Target, an HTH luxR-type domain-containing protein: MTARPENCVDLSAVGDDDRKILNLLYAGFSDASIARRLGVGHRTVQRRVQRLMEQLRANGRVALGARAQELGLLRAMRPPYETGGHPLERTPSRNP

Starting antibody Fv: VH: EVQLQQSGPELVKPGASVKMSCKASGYTLTSNDIHWVKQKPGQGLEWIGYIDLDDDEKKYNEKFKGKATLTSDKSSSTAYMELSSLTSEDSAVYYCARFGDDSYWGQGTLVTVSA VL: DIVMTQSPATLSVTPGDRVSLSCRASQSLVYFLHWYRQKSHESPRLLIKYADTLDSGIPSRFSGSGSGSDFTLSINSVEPEDVGVYYCQNNLGYPSTFGSGTKLEIK

Computed backbone of the complex, before any changes:
Amino acid sequence: MTARPENCVDLSAVGDDDRKILNLLYAGFSDASIARRLGVGHRTVQRRVQRLMEQLRANGRVALGARAQELGLLRAMRPPYETGGHPLERTPSRNP
Amino acid sequence: EVQLQQSGPELVKPGASVKMSCKASGYTLTSNDIHWVKQKPGQGLEWIGYIDLDDDEKKYNEKFKGKATLTSDKSSSTAYMELSSLTSEDSAVYYCARFGDDSYWGQGTLVTVSA
Amino acid sequence: DIVMTQSPATLSVTPGDRVSLSCRASQSLVYFLHWYRQKSHESPRLLIKYADTLDSGIPSRFSGSGSGSDFTLSINSVEPEDVGVYYCQNNLGYPSTFGSGTKLEIK
């Protein structure tokens, strides 16, 4: 049984910069790279990620990503077929 | 529904200050940042800065430090911008806005600096 | 500061034309790029968020593409109501900067 009670997380506390950090992590950027892109200190990014893990009740960054996805905080990056991967490629690409 | 209602137009003299308001209503699960943007007549958009209505965190465009002062009143969900030492270069429409997934713009406050 | 360069400065088109507006950033924005249209005497209106995502209520003739530092807004069949100035916005880093705009006119 994998069903769990729905979250009690107050999403109003997840700011715009926090959402950017989550989505950059989802895109595979390191804390240092995120800090450079946002124009903030590296430790500032680390503190925000730690706070997000606490706020979203995630133990670690993989769990943070899973929680962020469950809560609708992550955007779709691209359709799978635009990445050009061979295992799932069935040409032509589907355009919505 | 989120709405941003700005204060009315201002006609002011050079050297004076003006303080305008931006009241947020219909608050949702989105960002609490209120951004301010300047647009001179017939010209483009220039970002001034933001203030977070929850914790007063602020960030200014370096060009506007000393010109603009951002404050807020959390109890009324209102952001304020004060412009000091006004010159004709400050004559513009000033927008408040929310950016990101829930992007909304106020209607603008016209400031006219005239001798 | 991230400089946003838009081209062309002005587009004069006939209704039904397909048009493309270019926006280039001086540094990568990944996909944190928004497009707005500002009609005369109105506030800017968000059209495209995050480079390629249509905002709610925007007609499907509008689309966005690109990532990194090169972005395109397309209108596949221009209508008279599309007249206005189109701005791209850096929504990644601070200061949040805008392009100088592309004015779309109907001939």

The site took in the target's helical stretches around Asp16 to Leu24 and Thr44 to Arg51, and a loop from Arg75 to Pro80. Numbering is sequential along each chain; binder residues carry VH or VL, and unmarked residues are the target's. All structures and effects on binding were computational judgments about a predicted interface, and none was measured.

At the start, VH Glu57 formed a salt bridge with Arg48, and VL Asp52 formed one with Arg75. VL Tyr31 and VL Phe32 lay against the target, while VL Asn91 and VL Tyr94 supplied hydrogen bonds.

The first variant combined VH Asp102Tyr with VL Val30Phe/Thr53Ser. None of the old residues had a steady target contact. With these mutations, predicted binding was about the same, and the starting sequence remained the working design. The binder shifted, and VL Phe30 settled against Ala27 and Met77, while the other new residues found no lasting partner. Any benefit from the ring may have been offset within the combination.

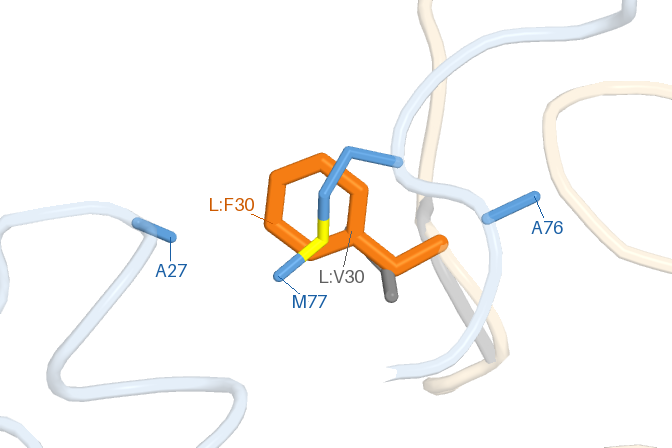
VL Val30Phe near Ala27, Ala76 and Met77, with the old binder laid onto the new pose, the old side chain gray, the new one orange and target residues blue. These views use one predicted model apiece and draw its polar contacts as dashes; the text goes by what most predictions agree on, which may be fewer bonds.

Next came VH Thr28His/Gly100Lys with VL Tyr31Met. VH Thr28 had grazed Ser12, VH Gly100 had grazed Asp16, and VL Tyr31 had rested against Arg75 and Met77. Under these mutations, the interface was predicted to become much weaker. The binder could no longer be placed reliably, so no new contacts could be read. Losing the aromatic ring was one plausible cause, and replacing a flexible CDR-H3 glycine with a long, charged residue was another.

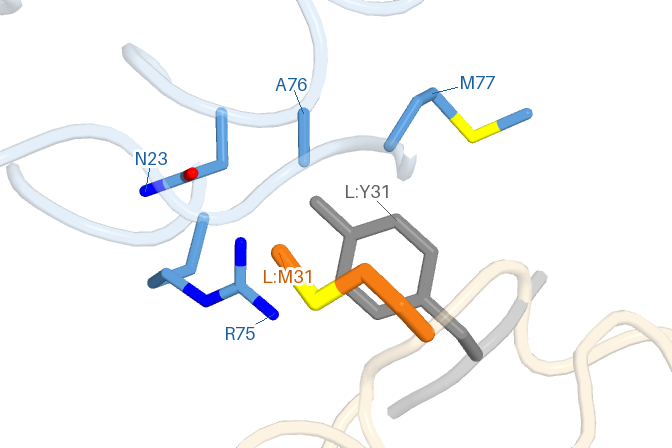
VL Tyr31Met with target residues Asn23, Arg75, Ala76 and Met77.

VL Leu92Thr changed a CDR-L3 residue that lightly touched Lys20, Leu24, Arg37 and Leu38. As I read the prediction, this was a large loss for binding. No dependable binding geometry emerged. Threonine is shorter and more polar than leucine and branches closer to the backbone, so it may have suited the nearby target leucines poorly or altered the loop's shape. Light contact did not mean that a position was free to change.

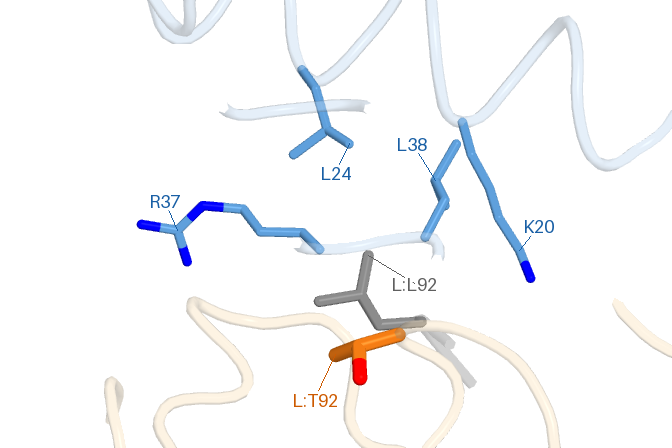
VL Leu92Thr laid onto the earlier pose, beside Lys20, Leu24, Arg37 and Leu38.

VL Asn91Glu altered the neighboring residue, whose backbone had hydrogen-bonded to Lys20. If this mutation were made, binding would be expected to suffer badly. The modelled placement became uncertain. A backbone bond can in principle survive a side-chain swap, so the added length or negative charge may have disturbed how the loop sat against the target.

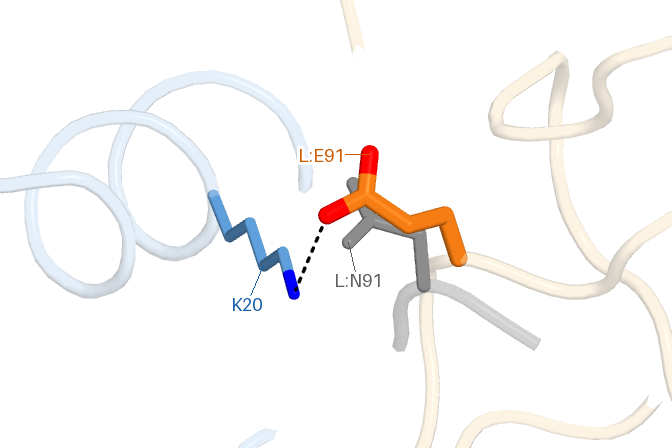
VL Asn91Glu with target Lys20.

The working design, still the starting sequence, then received VH Thr28Tyr/Tyr50Asn and VL Thr53Trp. Of the old residues, only VH Thr28 had even a slight contact, with Ser12. Under this combination, the computed interface became neither clearly stronger nor weaker, and the mutations were not kept. In a shifted pose, VL Trp53 leaned on Arg75, while neither new VH residue held a contact. Hydrogen bonds appeared from VH Ser31 to Asp16, from VH Asn32 to the Ser12 backbone, and from VH Asp33 to the Asp16 backbone. These may have added little because polar groups must give up bonds to water to pair with each other.

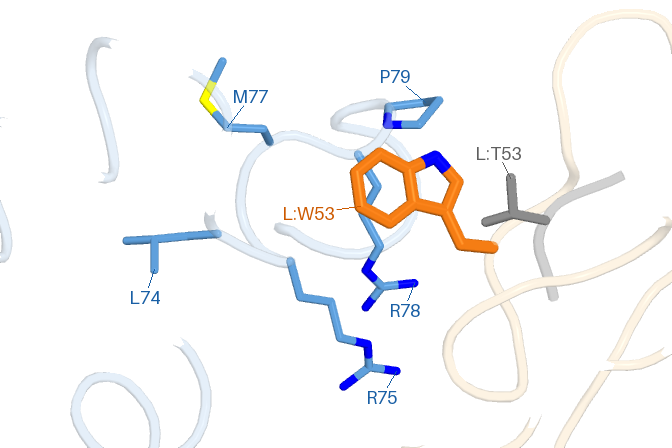
VL Thr53Trp with Leu74, Arg75, Met77, Arg78 and Pro79 of the target.

VH Thr30Tyr replaced a CDR-H1 residue with no stable partner on the target. To my eye, the prediction marked a loss for binding. The complex could not be modelled with confidence, and the contacts did not explain why.

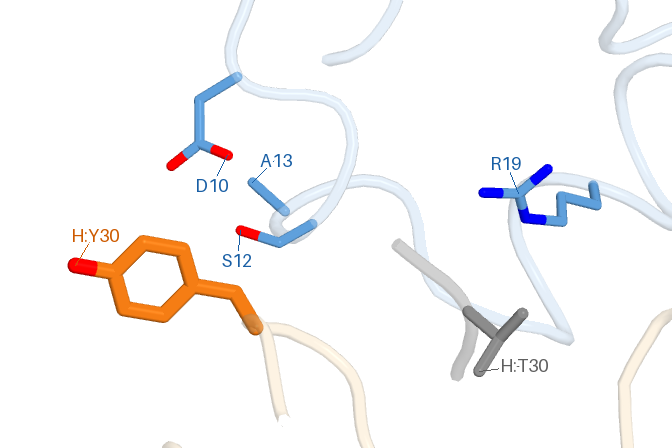
VH Thr30Tyr laid onto the earlier pose, near Asp10, Ser12, Ala13 and Arg19.

VL Tyr50Met/Asn91Asp/Leu92Phe followed. VL Tyr50 had brushed Arg75, VL Asn91 had made its backbone bond to Lys20, and VL Leu92 had skimmed Lys20, Leu24, Arg37 and Leu38. With these mutations, binding was predicted to be severely compromised. No trustworthy pose remained. The blame could not be divided, but the result echoed the single mutations in CDR-L3, including the earlier acid at VL position 91.

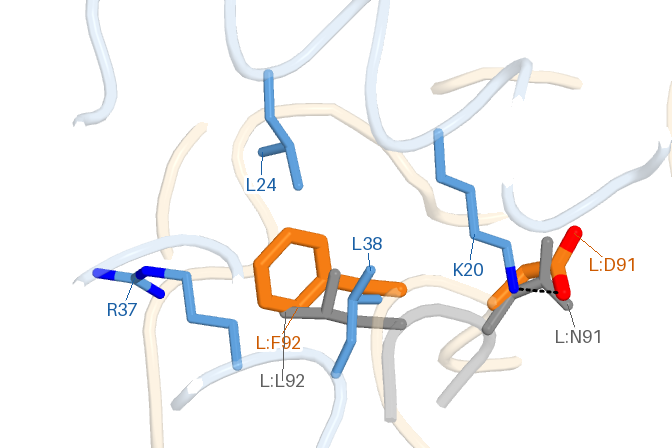
VL Asn91Asp/Leu92Phe with Lys20, Leu24, Arg37 and Leu38.

VL Ser28Trp/Tyr50Trp/Thr53Trp replaced residues whose only contact had been the glancing one between VL Tyr50 and Arg75. Under these mutations, the interface was expected to weaken greatly. The binder's position was unresolved. Since VL Trp53 had been tolerated in another combination, suspicion fell on the other tryptophans or on the combined bulk.

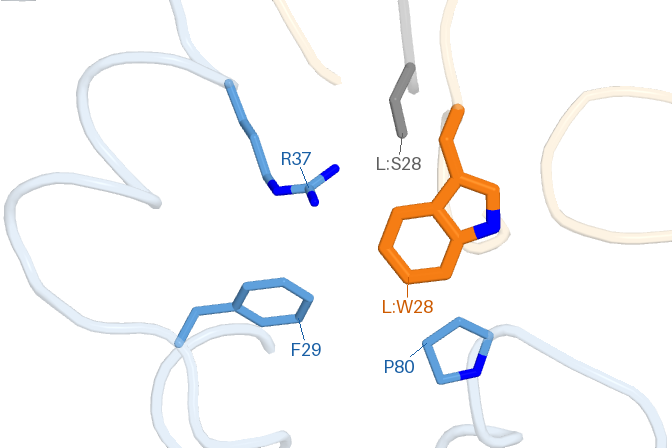
VL Ser28Trp with target residues Phe29, Arg37 and Pro80.

Another variant joined VH Thr30Trp to VL Tyr50Met/Leu92Gln. VH Thr30 had lacked a steady contact, while VL Tyr50 had lightly met Arg75 and VL Leu92 the patch around Leu24 and Leu38. I took the computed result as a loss for binding. Again the pose was too uncertain to interpret, although both a large ring at VH position 30 and a polar residue at VL position 92 resembled earlier unfavorable changes.

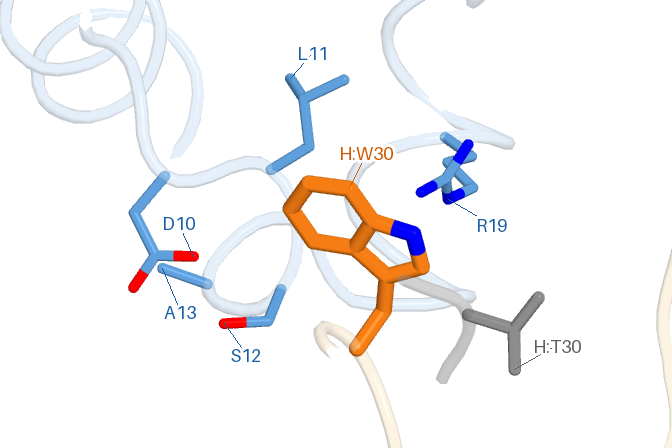
VH Thr30Trp laid onto the earlier pose, near Asp10, Leu11, Ser12, Ala13 and Arg19.

VL Val30Phe was then made alone, at a valine that had no lasting contact with the target. With this mutation, predicted binding improved greatly, and the variant became the working design. The ring lay against Leu24, Phe29 and Met77, a hydrophobic patch that valine was probably too short to reach. The pose also shifted, adding salt bridges from VH Asp33 to Arg48 and from VH Asp52 and VH Asp54 to Arg51. One VL side chain thus appeared to improve the seating of VH as well. In the first variant, the same ring had met Ala27 and Met77 without a gain, suggesting that its companion mutations had changed how it sat.

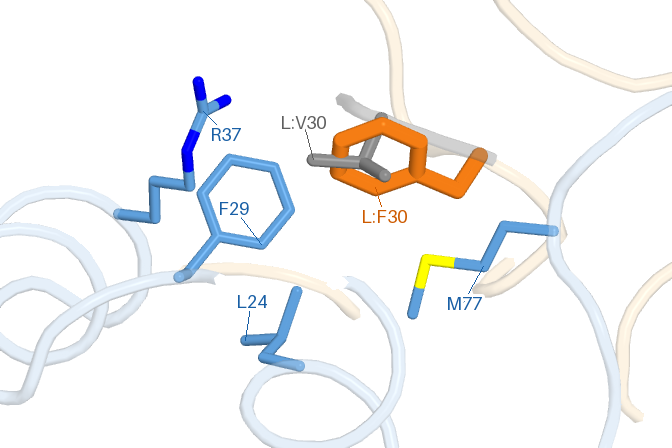
VL Val30Phe with Leu24, Phe29, Arg37 and Met77.

On this background, VH Glu57Ile replaced a glutamate that touched and hydrogen-bonded to Thr44 and formed salt bridges with Arg47 and Arg48. Under this mutation, the modelled interface stayed about as strong, and the glutamate was retained. Isoleucine simply rested against Arg47. Nonpolar contact with the arginine's stem may have offered some compensation, and neighboring aspartates probably still served this basic patch.

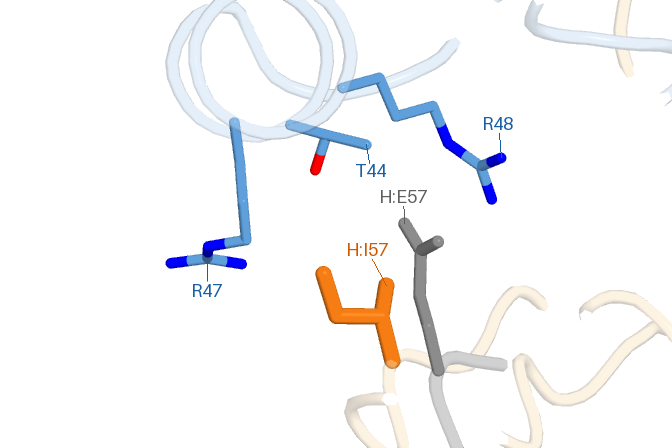
VH Glu57Ile with Thr44, Arg47 and Arg48.

VH Asp55Gln/Phe99Met was paired with VL Tyr50Gly. VH Asp55 had formed a salt bridge with Arg47, and VH Phe99 had just reached Asp16. In the working design, VL Tyr50 hydrogen-bonded to Asp16 and, through its backbone, to Arg75. The way I saw it, this was a large predicted loss for binding. No reliable arrangement was found. Removing both a charge pair and a hydrogen-bonding ring could account for that, though no mutation was isolated.

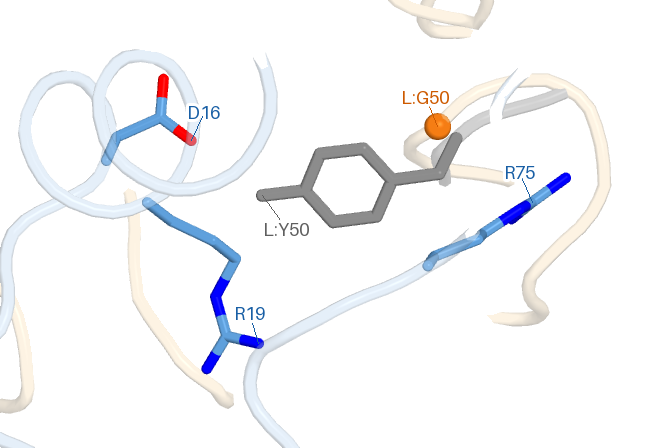
VL Tyr50Gly laid onto the earlier pose, with Asp16, Arg19 and Arg75.

VH Tyr50Lys changed a residue in marginal contact with Asp17, Val40 and Arg48. If it were made, binding would be expected to decline. The lysine formed a salt bridge with Asp17, and the binder shifted, bringing VL Phe30 to Ala27, VL Tyr50 against Arg75 and VL Asp52 into a salt bridge with Arg78. However, VH Asp33 lost its bridge to Arg48, and VH Asp52 lost those to Arg48 and Arg51. The new charge pair apparently cost a more valuable network.

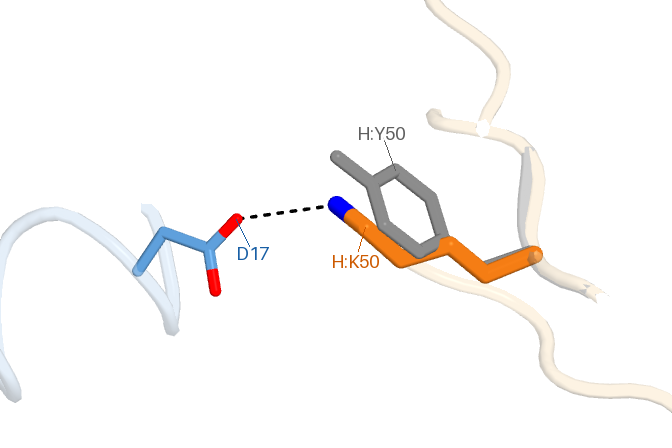
VH Tyr50Lys and target Asp17, with the old binder laid onto the new pose.

VH Asp33Asn/Asp101Ser came with VL Phe30Val. VH Asp33 had bridged to Arg48 while lying near the like-charged Asp17, VH Asp101 had lain against Arg19 in a salt bridge, and VL Phe30 had covered Leu24, Phe29 and Met77. Under these mutations, the predicted interface became weaker, so the working design stood. VH Asn33 hydrogen-bonded to Asp17 and Arg48, and VH Ser101 still touched Arg19, but neither could pair charges. VL Val30 had no steady contact, VL Tyr31 lost a hydrogen bond to the Arg75 backbone, and VL Phe32 parted from Met77. Easing the repulsion near Asp17 seemingly did not repay these losses.

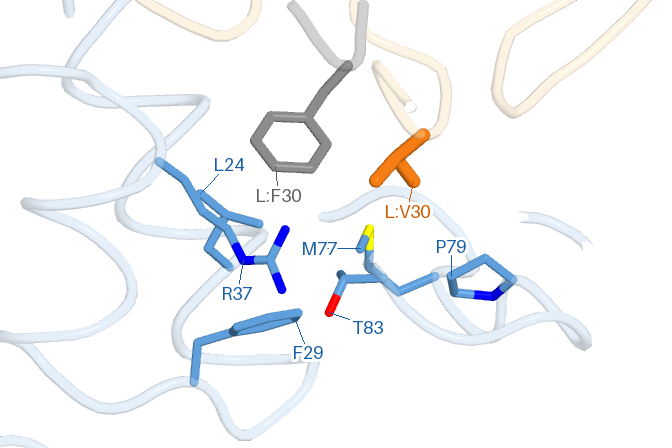
VL Phe30Val with Leu24, Phe29, Arg37, Met77, Pro79 and Thr83.

VH Lys58Thr/Asp102Tyr was combined with VL Leu33Val. VH Asp102 had faintly touched Ser12, and the other two had no regular target contact. I read this as a predicted gain for binding, and it became the working design. VH Tyr102 lay against Leu11 and Ser12, while VH Thr58 and VL Val33 still lacked partners. The ring's added surface was the most visible explanation, but it was never tested alone and had also been in the neutral first variant, so the other mutations may have helped indirectly.

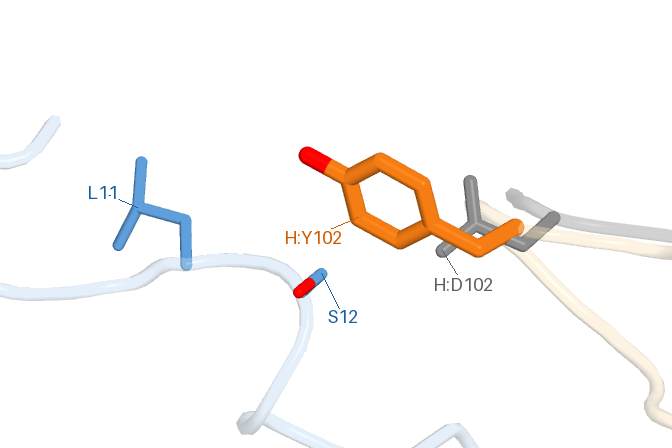
VH Asp102Tyr with target Leu11 and Ser12.

The best design overall carried VH Lys58Thr/Asp102Tyr and VL Val30Phe/Leu33Val, and was predicted to bind far better than the start: VH: EVQLQQSGPELVKPGASVKMSCKASGYTLTSNDIHWVKQKPGQGLEWIGYIDLDDDETKYNEKFKGKATLTSDKSSSTAYMELSSLTSEDSAVYYCARFGDYSYWGQGTLVTVSA VL: DIVMTQSPATLSVTPGDRVSLSCRASQSLFYFVHWYRQKSHESPRLLIKYADTLDSGIPSRFSGSGSGSDFTLSINSVEPEDVGVYYCQNNLGYPSTFGSGTKLEIK

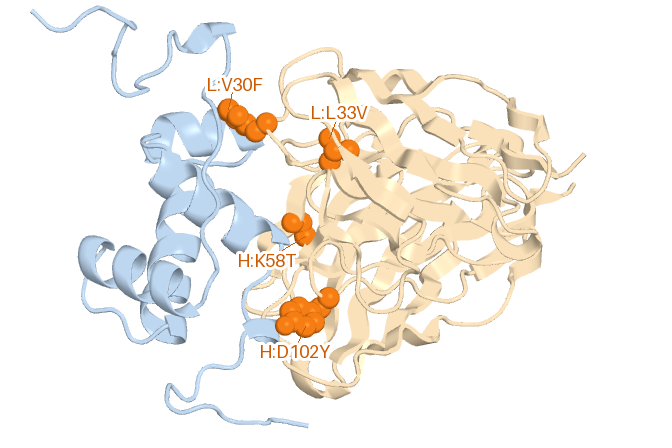
The whole final complex, with the target pale blue, the binder pale orange and side chains that differ from the start as orange spheres.

Taken together, the predictions favored an aromatic ring at VL position 30, where phenylalanine ultimately met Leu24, Phe29 and the loop from Met77 to Pro80. Around it, they favored keeping aromatic VL Tyr31, VL Phe32 and VL Tyr50, along with VL Asn91 and VL Leu92, whose backbones bonded to Lys20. VL Tyr94 engaged Asp17, Leu38 and Val40, and tyrosine at VH position 102 was a plausible addition beside Leu11.

The target's arginines were best matched by acids: VH Asp33, VH Asp52, VH Asp54 and VH Asp55 faced the Arg47, Arg48 and Arg51 cluster, VH Asp101 faced Arg19, and VL Asp52 faced Arg75. VH position 57 could give up its charge at little predicted cost. The predictions disfavored lysine at VH position 50, large rings at VH position 30, acids at VL position 91 and every tested replacement of VL Leu92. A new contact was most promising when it left the hydrophobic patch covered and the salt-bridge network intact.